# Reading a Nanobody Interface on the ATP Synthase Epsilon Chain

## The strand face and its phenylalanine

One phenylalanine, lying on a strand of the target, sits under much of this interface, and side chains from all three binding loops of the nanobody reach it. The problems below ask which changes in the nanobody improve its fit to that residue and its neighbors.

The target is the ATP synthase epsilon chain from Mycoplasmatota, and the sequence shown may be one domain of it. This subunit belongs to the rotating central stalk of the enzyme that makes ATP. The structures and binding effects described here all come from structure-based computation; none has been measured.

Target sequence: MAENSYQFKILTPVGVKFNGEILRAEVRTPEGYIALMANNAPLVATAAPHVIYITHLDGRREAGIIDQATIYATRKIAKVFSLDFIWAKDVDVQAAKIAKQKLEARIKELTNHQEISAIELKLQYELLKLRESNHK

Starting nanobody: QVKLEESGGGLVQAGRSLRLSCAASEHTAFLYASGWFRQAPGKERESVAVILGNGKGTSYADSVKGRFTISRDNAKKTLYLQMNSLKPEDTAVYYCAALVDLESFTYSWGQGTQVTVSS

Backbone model:
């Protein structure tokens, strides 16, 4: 049995985007990388958009962009329900730039703090897509 | 076992509004993710609107953005879909769904409510 391998699933409103065994899933924070799994007890959390790094069984490391999400993690399983998901290699840069511009324009029209905060989270997702598509 | 029951469907003229309700047997039904899906005759079921357990993250199908609004009332254990400016293309059976079993990571579904939009 491979140590550190576990089951990983990404579900979105339009279907399953990934389902398989992996070596690890990591989220980048300002302090470094953290593993997307619980130590002793199951973890349930809601997360803002983040970049996730998947290390596949063959050792290849791949970046994906997770939107606002609910995460369920144990020591052996990580499952993510994300409002959207895309691998960094699949990002359509022009579409992301257009989405960014529309969201920035929408923020300028709003005065309600809750509405602005909601749009800023959508903008964060587009910014992450643009940032990670430049890391090739 | 969580049960979901939709109501509020019916026959309505184009341009008008309806509000769908989904009553849950337990408030825990909506802790993680929940939403509305629809299936028109001869088509596959599609996502309409989803809301995360924190009540803030939402996603809408492009065809309904600006017209439909998902919301939740935790005290009433009820999920809502406000449908404005209805079009004949919105005609479908509408289903409430909730992610209730984190281990299987699958939706629990309501029975559906018919919405028919006449021109």
């Amino acid at each position: 049995m491979a140590e550190n391998s576990y089951q990983f699933k990404i579900l979105t409103p339009v279907g399953v985007k990934f389902n398989g065994e992996i070596l690890r899933a990591e989220v980048r924070t300002p302090e470094g990388y953290i593993a997307l799994m619980a130590n002793n007890a199951p973890l349930v959390a809601t997360a803002a958009p983040h970049v996730i790094y998947i290390t596949h069984l063959d050792g290849r490391r791949e970046a994906g962009i997770i939107d606002q999400a609910t995460i369920y993690a144990t020591r052996k399983i990580a499952k993510v329900f994300s409002l959207d998901f895309i691998w960094a290699k699949d990002v359509d840069v022009q579409a992301a730039k257009i989405a960014k511009q529309k969201l920035e324009a929408r923020i300028k029209e709003l005065t309600n703090h809750q509405e602005i905060s909601a749009i800023e989270l959508k903008l964060q997702y587009e910014l992450l897509k643009l940032r990670e598509s430049n890391h090739k | 076992q969580v049960k979901l029951e939709e109501s509020g469907g019916g026959l309505v003229q184009a341009g008008r509004s309806l509000r769908l309700s989904c009553a849950a047997s337990e408030h825990t039904a909506f802790l993680y993710a929940s939403g509305w899906f629809r299936q028109a005759p001869g088509k596959e079921r599609e996502s309409v609107a989803v809301i995360l357990g924190n009540g803030k993250g939402t996603s809408y199908a492009d065809s309904v953005k600006g017209r439909f609004t998902i919301s939740r009332d935790n005290a009433k254990k009820t999920l809502y879909l406000q449908m404005n400016s209805l079009k004949p293309e919105d005609t479908a059976v509408y289903y409430c769904a909730a992610l209730v079993d984190l281990e299987s990571f699958t939706y629990s579904w309501g029975q559906g409510t018919q919405v028919t939009v006449s021109s």

Numbering runs sequentially along each chain as shown, not by an antibody scheme. The central phenylalanine is target F81. In the starting model it is contacted by binder A33 in CDR1, V50 and L52 in CDR2, and L99, F105 and Y107 in CDR3. Around it lie target P13 and L83 in loops, T46, T70, Y72 and K79 on strands, and K122 on a helix. Each round edits the running best, which at first is the starting nanobody.

## CDR2 across the strands

Problem: Binder L52 sits in the middle of CDR2. The edit is L52F, a larger and aromatic side chain. Does it help?

Solution: No. L52F is predicted to destabilize the complex strongly, so the starting design remains the running best. L52 nestles against target Q68, A69, F81 and L83, whereas the model finds no reliable placement for F52. Phenylalanine may simply be too big for the space leucine fills.

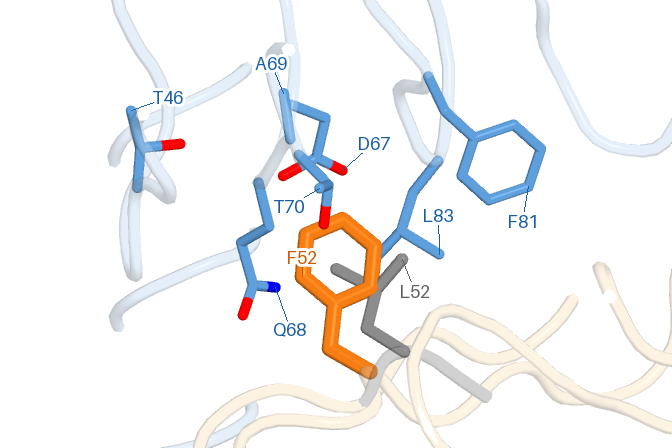
L52F beside target Q68, A69, F81 and L83, with the old side chain gray, the new one orange and the target's residues blue. Dashes in these pictures mark polar contacts in a single prediction; only those that persist from model to model count as bonds in the text.

Problem: Binder G57, further along CDR2, has no side chain. What happens with G57D, which adds a short, negatively charged one?

Solution: The edit is expected to reduce affinity by a large margin, and it is not kept. G57 makes only glancing contact with target Q68 and L83, and D57 cannot be placed with confidence. A likely reason is that there is little room here for any side chain.

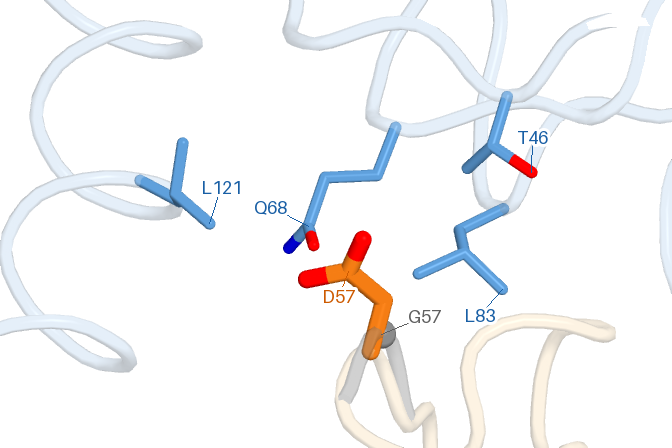
G57D near target Q68 and L83, with the variant laid onto the earlier design's pose.

Problem: Binder S59 lies near the end of CDR2. Does S59Q, longer but still polar, change the outcome?

Solution: Hardly at all. The variant comes out level with the running best, which stays unchanged. S59 rests on target L83; Q59 does too, and its side chain adds a hydrogen bond to the L83 backbone. That bond brings no predicted gain, perhaps because a polar side chain gives up contact with water to form it.

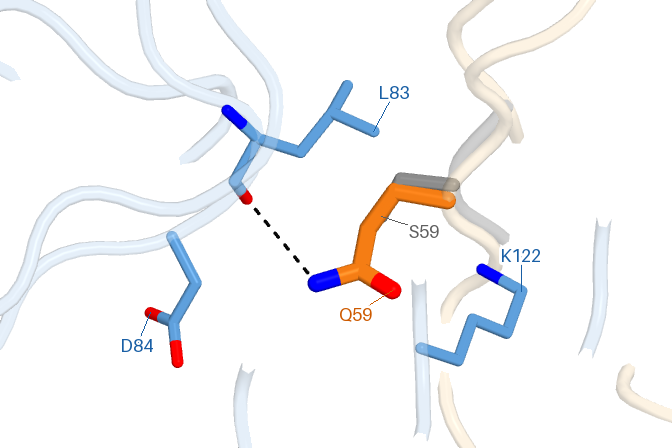
S59Q near target L83, D84 and K122.

Problem: Three edits arrive together: N54S and G57L in CDR2, and L102E in CDR3. How does the trio fare?

Solution: It scores far below the running best and is set aside. Before the change, N54 touches target T46, G57 grazes Q68 and L83, and L102 lies against Y72. None of the three new residues has a dependable modelled position, so the contacts cannot divide the blame. One plausible factor is L102E, which puts a charge where a greasy side chain met an aromatic ring.

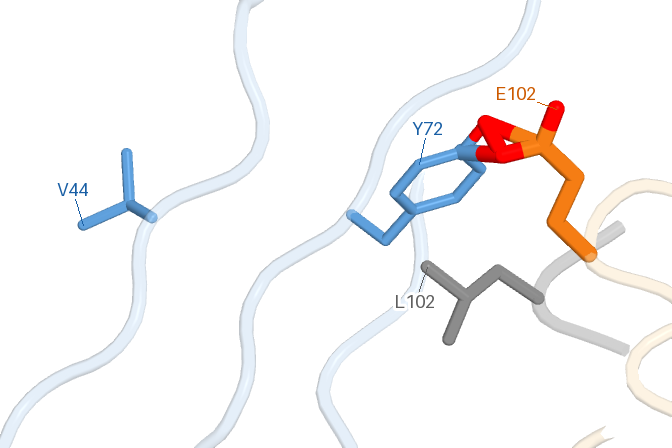
L102E near target V44 and Y72.

## CDR3 over F81

Problem: Binder Y107, late in CDR3, sits on target F81. The edit is Y107W, one aromatic residue for a larger one. Better or worse?

Solution: Better. Y107W is expected to enhance affinity, and it becomes the running best. W107 keeps the contact with F81, and as the only edit it earns the credit. Nearby, binder E103 gains contact and a hydrogen bond with target Y72, while Y32 loses V44 and F105 loses F81. The broader aromatic surface of tryptophan probably suits F81 well.

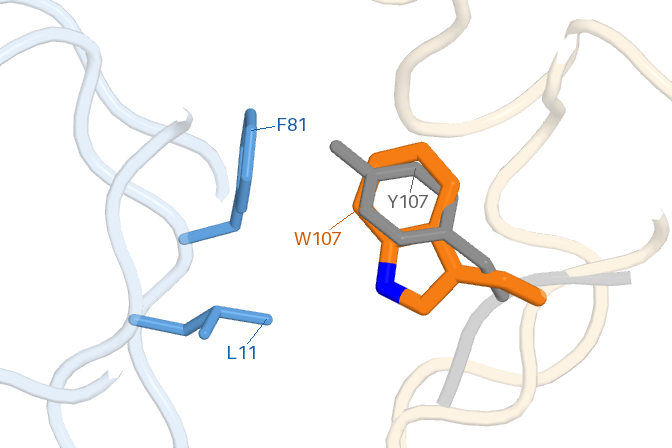
Y107W near target L11 and F81.

Problem: Now, on the design carrying W107, come Y32N in CDR1, L52G in CDR2 and F105L in CDR3. Does the site hold?

Solution: It does not. The trio comes out far behind in the prediction, so W107 alone is carried on. Y32 had contacted target T70, with a backbone hydrogen bond; L52 had covered Q68, A69, F81 and L83; F105 had touched K9, L11, K79 and V80. In the new model the binder sits elsewhere: N32 meets N4, G52 grazes E21 and L57, and L105 meets L23, R24 and T55. Losing three sizeable side chains at once may have loosened its hold on the original site, though no single edit can be blamed.

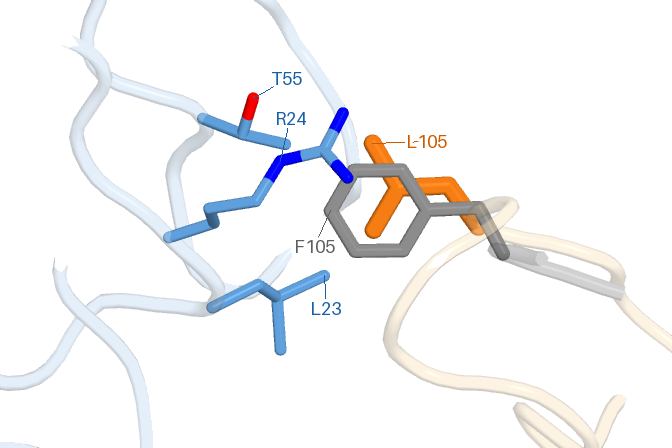
F105L near target L23, R24 and T55, with the old binder laid onto the new pose.

Problem: The next round combines S59V in CDR2 with L102M and E103V in CDR3. What do these edits do together?

Solution: Very little. The variant scores about level with the running best and does not replace it. V59 still rests on target L83. M102 keeps T70 and Y72 and adds I71. V103 gives up the side-chain hydrogen bond to Y72 but keeps its packing there and its backbone hydrogen bond to K79, while Y32 regains V44. Methionine resembles leucine in size and greasiness, which may be why position 102 accepts it.

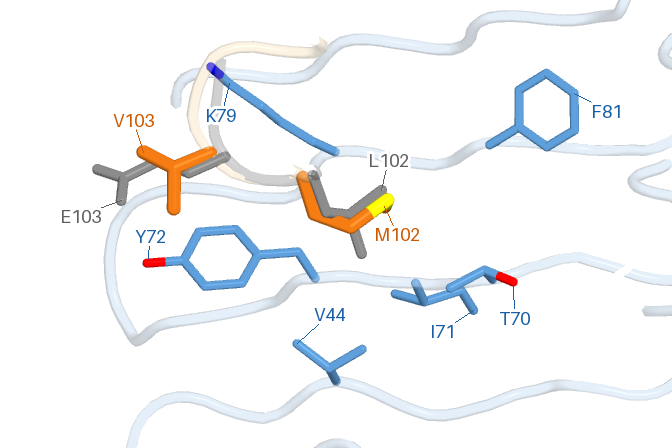
L102M and E103V near target T70, I71, Y72 and K79.

## CDR2 between P13, T46 and F81

Problem: Binder V50 and N54 are in CDR2, E103 in CDR3. The edits are V50I, N54D and E103N. Is this mild-looking set harmless?

Solution: Not according to the model: it is predicted to destabilize the complex, and the running best stands. I50 keeps V50's contacts with target P13 and F81 and adds L83. D54 barely reaches T46, which N54 had touched. N103 loses the side-chain hydrogen bond to Y72 but keeps the packing and the backbone bond to K79. The weakened contact at T46 may contribute, but the three effects cannot be separated.

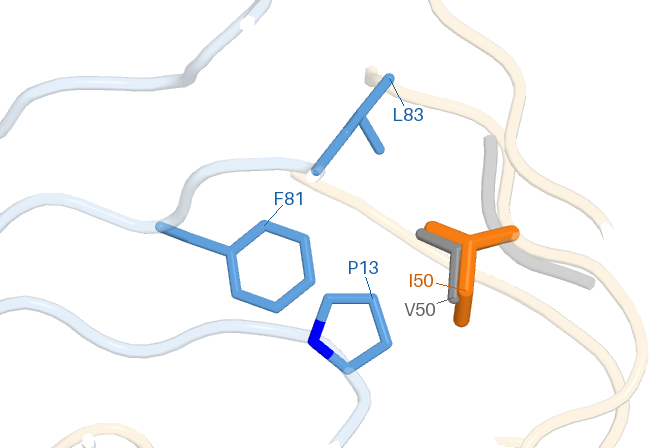
V50I near target P13, F81 and L83.

Problem: Take binder position 54 alone, with N54I, a greasy side chain in place of a polar one. What follows?

Solution: A steep drop. N54I is expected to reduce affinity greatly, and it is discarded. Yet I54 still touches target T46, as N54 did, and Y32 even gains V44. The listed contacts do not explain the loss.

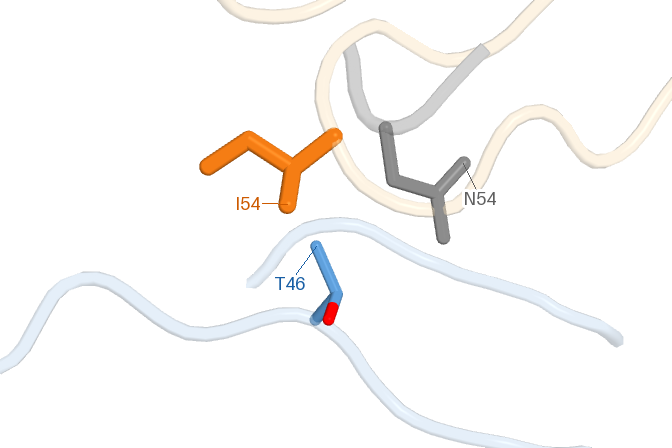
N54I near target T46.

## CDR1 and CDR3 around T70 and Y72

Problem: Y32H in CDR1 is joined by L102S and F105Y in CDR3. Can the binder absorb all three?

Solution: No; the set scores far below the running best, which is kept. Y32 had held target T70, L102 had covered T70 and Y72, and F105 had lain along K9, L11, K79 and V80. All three replacements lack a trustworthy position in the model. Swapping greasy L102 for small, polar serine is one possible weakness, but the round cannot single it out.

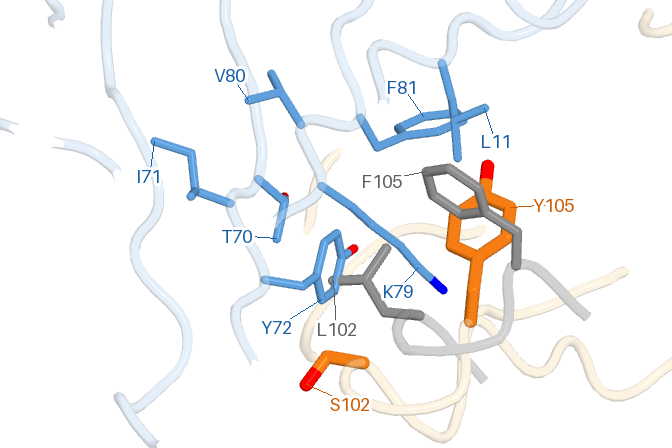
F105Y and L102S near target L11, T70, Y72 and K79.

Problem: This round brings Y32Q in CDR1, L52F in CDR2 and L99H in CDR3. L52F has been seen before, on the starting design. What happens in this company?

Solution: The variant is predicted to destabilize the complex severely, so nothing is carried forward. The original Y32 contacts target T70, L52 spans Q68, A69, F81 and L83, and L99 touches F81; none of the new side chains can be placed reliably. The bulk of F52 may be enough to cause trouble, as it was alone, but the other two edits could add to it.

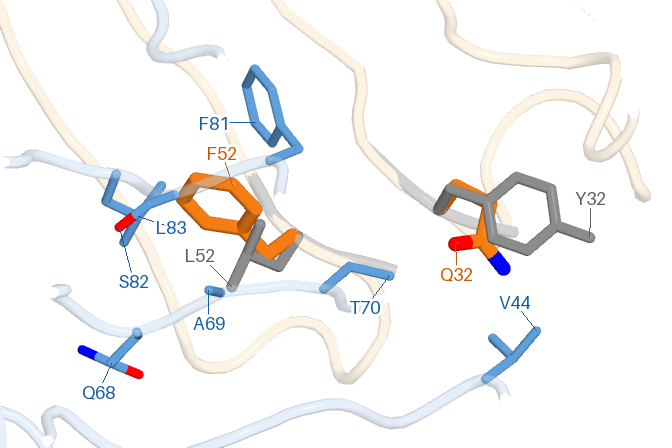
L52F and Y32Q near target Q68, A69, T70 and F81, with the variant laid onto the earlier design's pose.

## The hydrophobic center, V50 to F105

Problem: Binder V50 is tested by itself with V50L, one carbon larger and still greasy. Does the site notice?

Solution: It does, and strongly. V50L comes out far behind in the prediction, leaving the running best in place. L50 touches the same target residues as V50, P13 and F81, and binder T58 even gains a side-chain hydrogen bond to K122. The contact list therefore shows no loss; the extra bulk may fit poorly in a snug space.

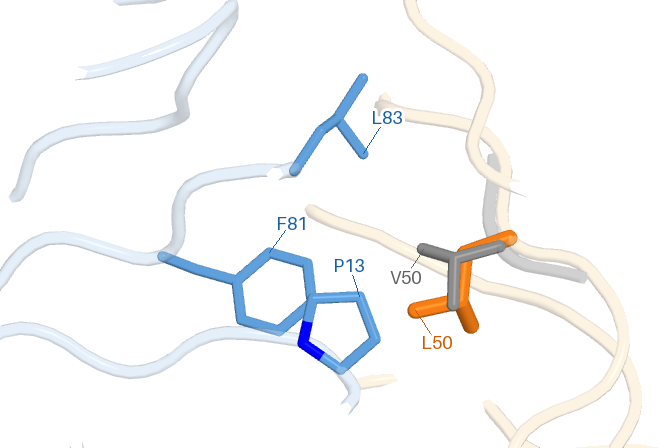
V50L near target P13, F81 and L83.

Problem: L52F returns, now with L99G and F105A in CDR3, which trim two large side chains. Do the edits offset one another?

Solution: They do not. The trio scores below the running best, a clear loss though not among the steepest, and is dropped. The binder shifts: F52 now touches target Q68, A69, T70 and L83 but no longer F81, G99 only grazes F81, and A105 has no lasting contact. Less greasy surface over F81 is a reasonable explanation for the set as a whole.

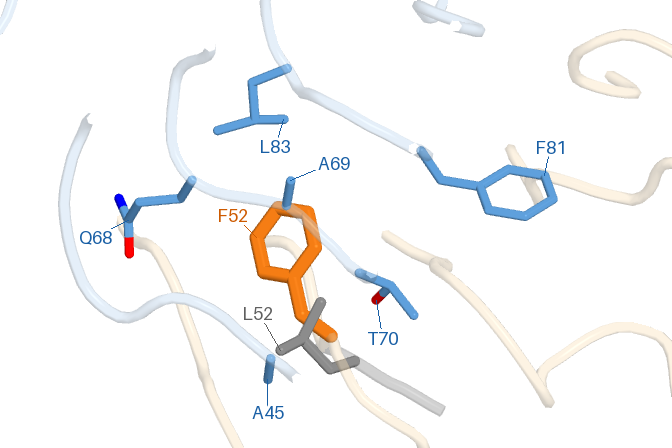
L52F near target Q68, A69, T70 and L83, with the old binder laid onto the new pose.

## CDR3 beside Y72 and the lysines

Problem: Binder E103 bonds to target Y72 through its side chain and to K79 through its backbone. What does E103M, which removes the charge, do?

Solution: Almost nothing; affinity is expected to stay about the same, and the running best does not change. M103 loses the hydrogen bond to Y72 but still packs against that ring and keeps the backbone bond to K79. Greasy contact with the ring may make up for the lost bond.

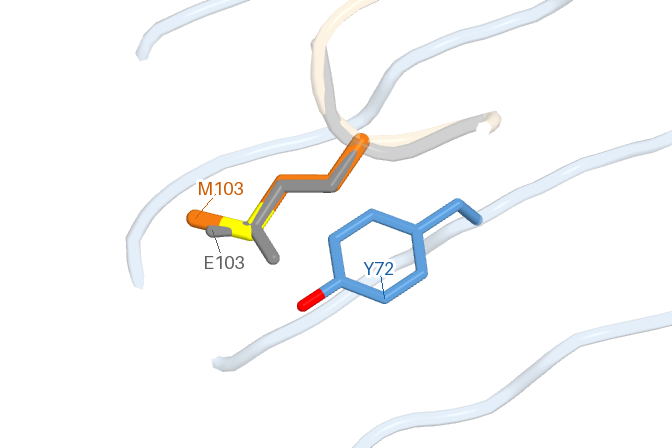
E103M near target Y72.

Problem: F30S and Y32P in CDR1 come with F105E in CDR3, which trades an aromatic ring for a negative charge. Does the binder gain or lose?

Solution: It gains. The trio is predicted to stabilize the complex and becomes the running best. Position 30 has no steady target contact before or after. P32 keeps Y32's packing on target T70 and the backbone hydrogen bond there. E105 stays against K9, L11 and K79, gives up V80, and forms salt bridges with K9 and K79, while L102 picks up I71, K79 and F81. Opposite charges make F105E a natural candidate for the gain, but the edits were never separated.

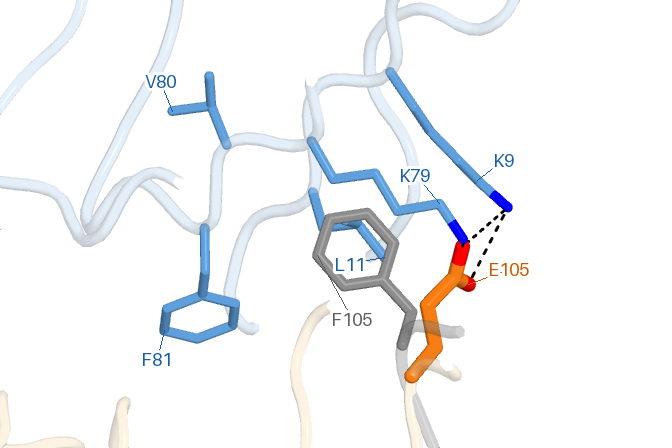
F105E near target K9, L11 and K79.

## CDR2 from L83 back to P13

Problem: Binder S59 is edited again, this time to a long, positively charged side chain: S59R. Does the extra reach pay?

Solution: Not noticeably. The variant is predicted to bind about as well as the running best, which is retained. R59 keeps target L83, adds P13, and forms a side-chain hydrogen bond to the L83 backbone. This spot may be open enough to take a long side chain without gaining much from it.

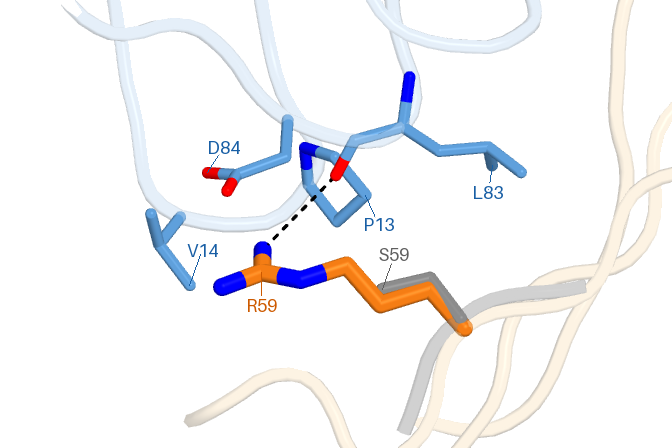
S59R near target P13, L83 and D84.

Problem: V50W and L52W put two large rings in CDR2, while W107F shrinks one in CDR3. Is more aromatic surface in CDR2 a good trade?

Solution: The model says no, and by a wide margin: the set is expected to reduce affinity sharply, and the running best holds. W50 keeps target P13 and F81 and adds L83. W52 keeps all of L52's contacts, adds T70, and hydrogen-bonds to Q68. F107 still touches F81. However, P32 loses its backbone hydrogen bond to T70, and G57 loses its own to Q68. The bulk in CDR2 may have pushed the loops out of place, though the smaller ring at 107 could also matter.

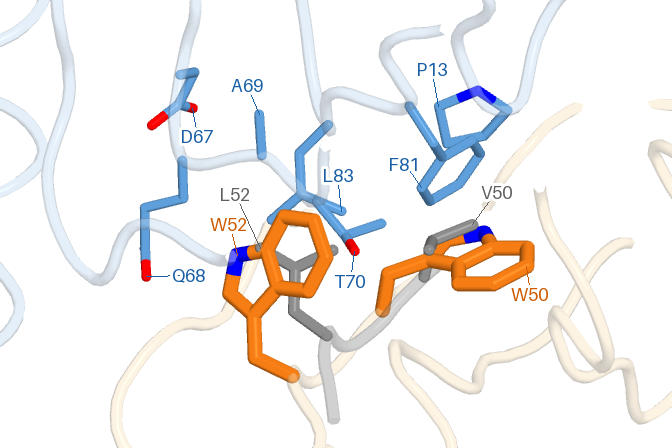
L52W and V50W near target P13, Q68, T70, F81 and L83.

## The complete interface

The best design overall carries F30S, Y32P, F105E and Y107W, and it scores far above the starting nanobody in the prediction. Its modelled interface is confident, with target F81 contacted by binder A33, V50, L52, L99, L102 and W107.

Final nanobody: QVKLEESGGGLVQAGRSLRLSCAASEHTASLPASGWFRQAPGKERESVAVILGNGKGTSYADSVKGRFTISRDNAKKTLYLQMNSLKPEDTAVYYCAALVDLESETWSWGQGTQVTVSS

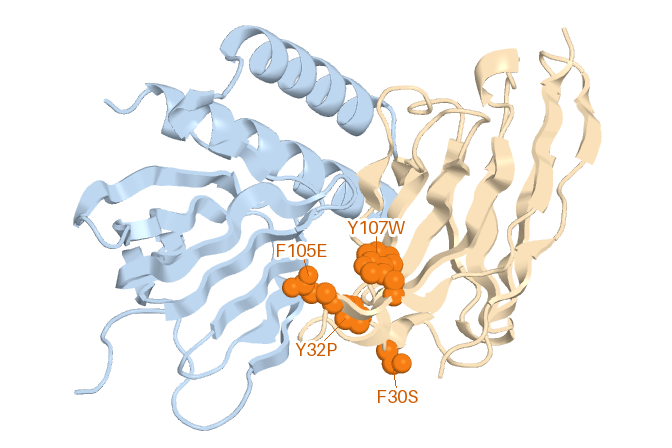
The whole final complex, target pale blue and binder pale orange, with the side chains that differ from the start as orange spheres.

## What this target wants from a binder

The predictions favor a compact, greasy CDR2 center over target F81. Valine at 50 and leucine at 52 are best kept: V50L and L52F each cost a great deal alone, and the other replacements there appeared only in losing sets. Position 57 favors glycine, since G57D alone was costly. Position 54 favors asparagine, though the contacts do not say why.

In CDR3, tryptophan at 107 is the clearest gain, as it improved the prediction by itself. Leucine at 102 suits the patch around T70 and Y72, and methionine seems tolerated; glutamate and serine appeared only in sets that lost. Leucine at 99 is a sensible choice against F81, but its replacements were never tested alone. Glutamate at 105 suits the lysines K9 and K79, with the caution that it arrived together with F30S and Y32P. Proline at 32 shares that doubt.

Some positions leave freedom. Serine, glutamine and arginine at 59 are predicted to perform alike, and so are glutamate and methionine at 103, so an added hydrogen bond at either place should not be counted on for affinity. What the predictions advise against is extra bulk at 50 or 52, a side chain at 57, and a greasy residue at 54.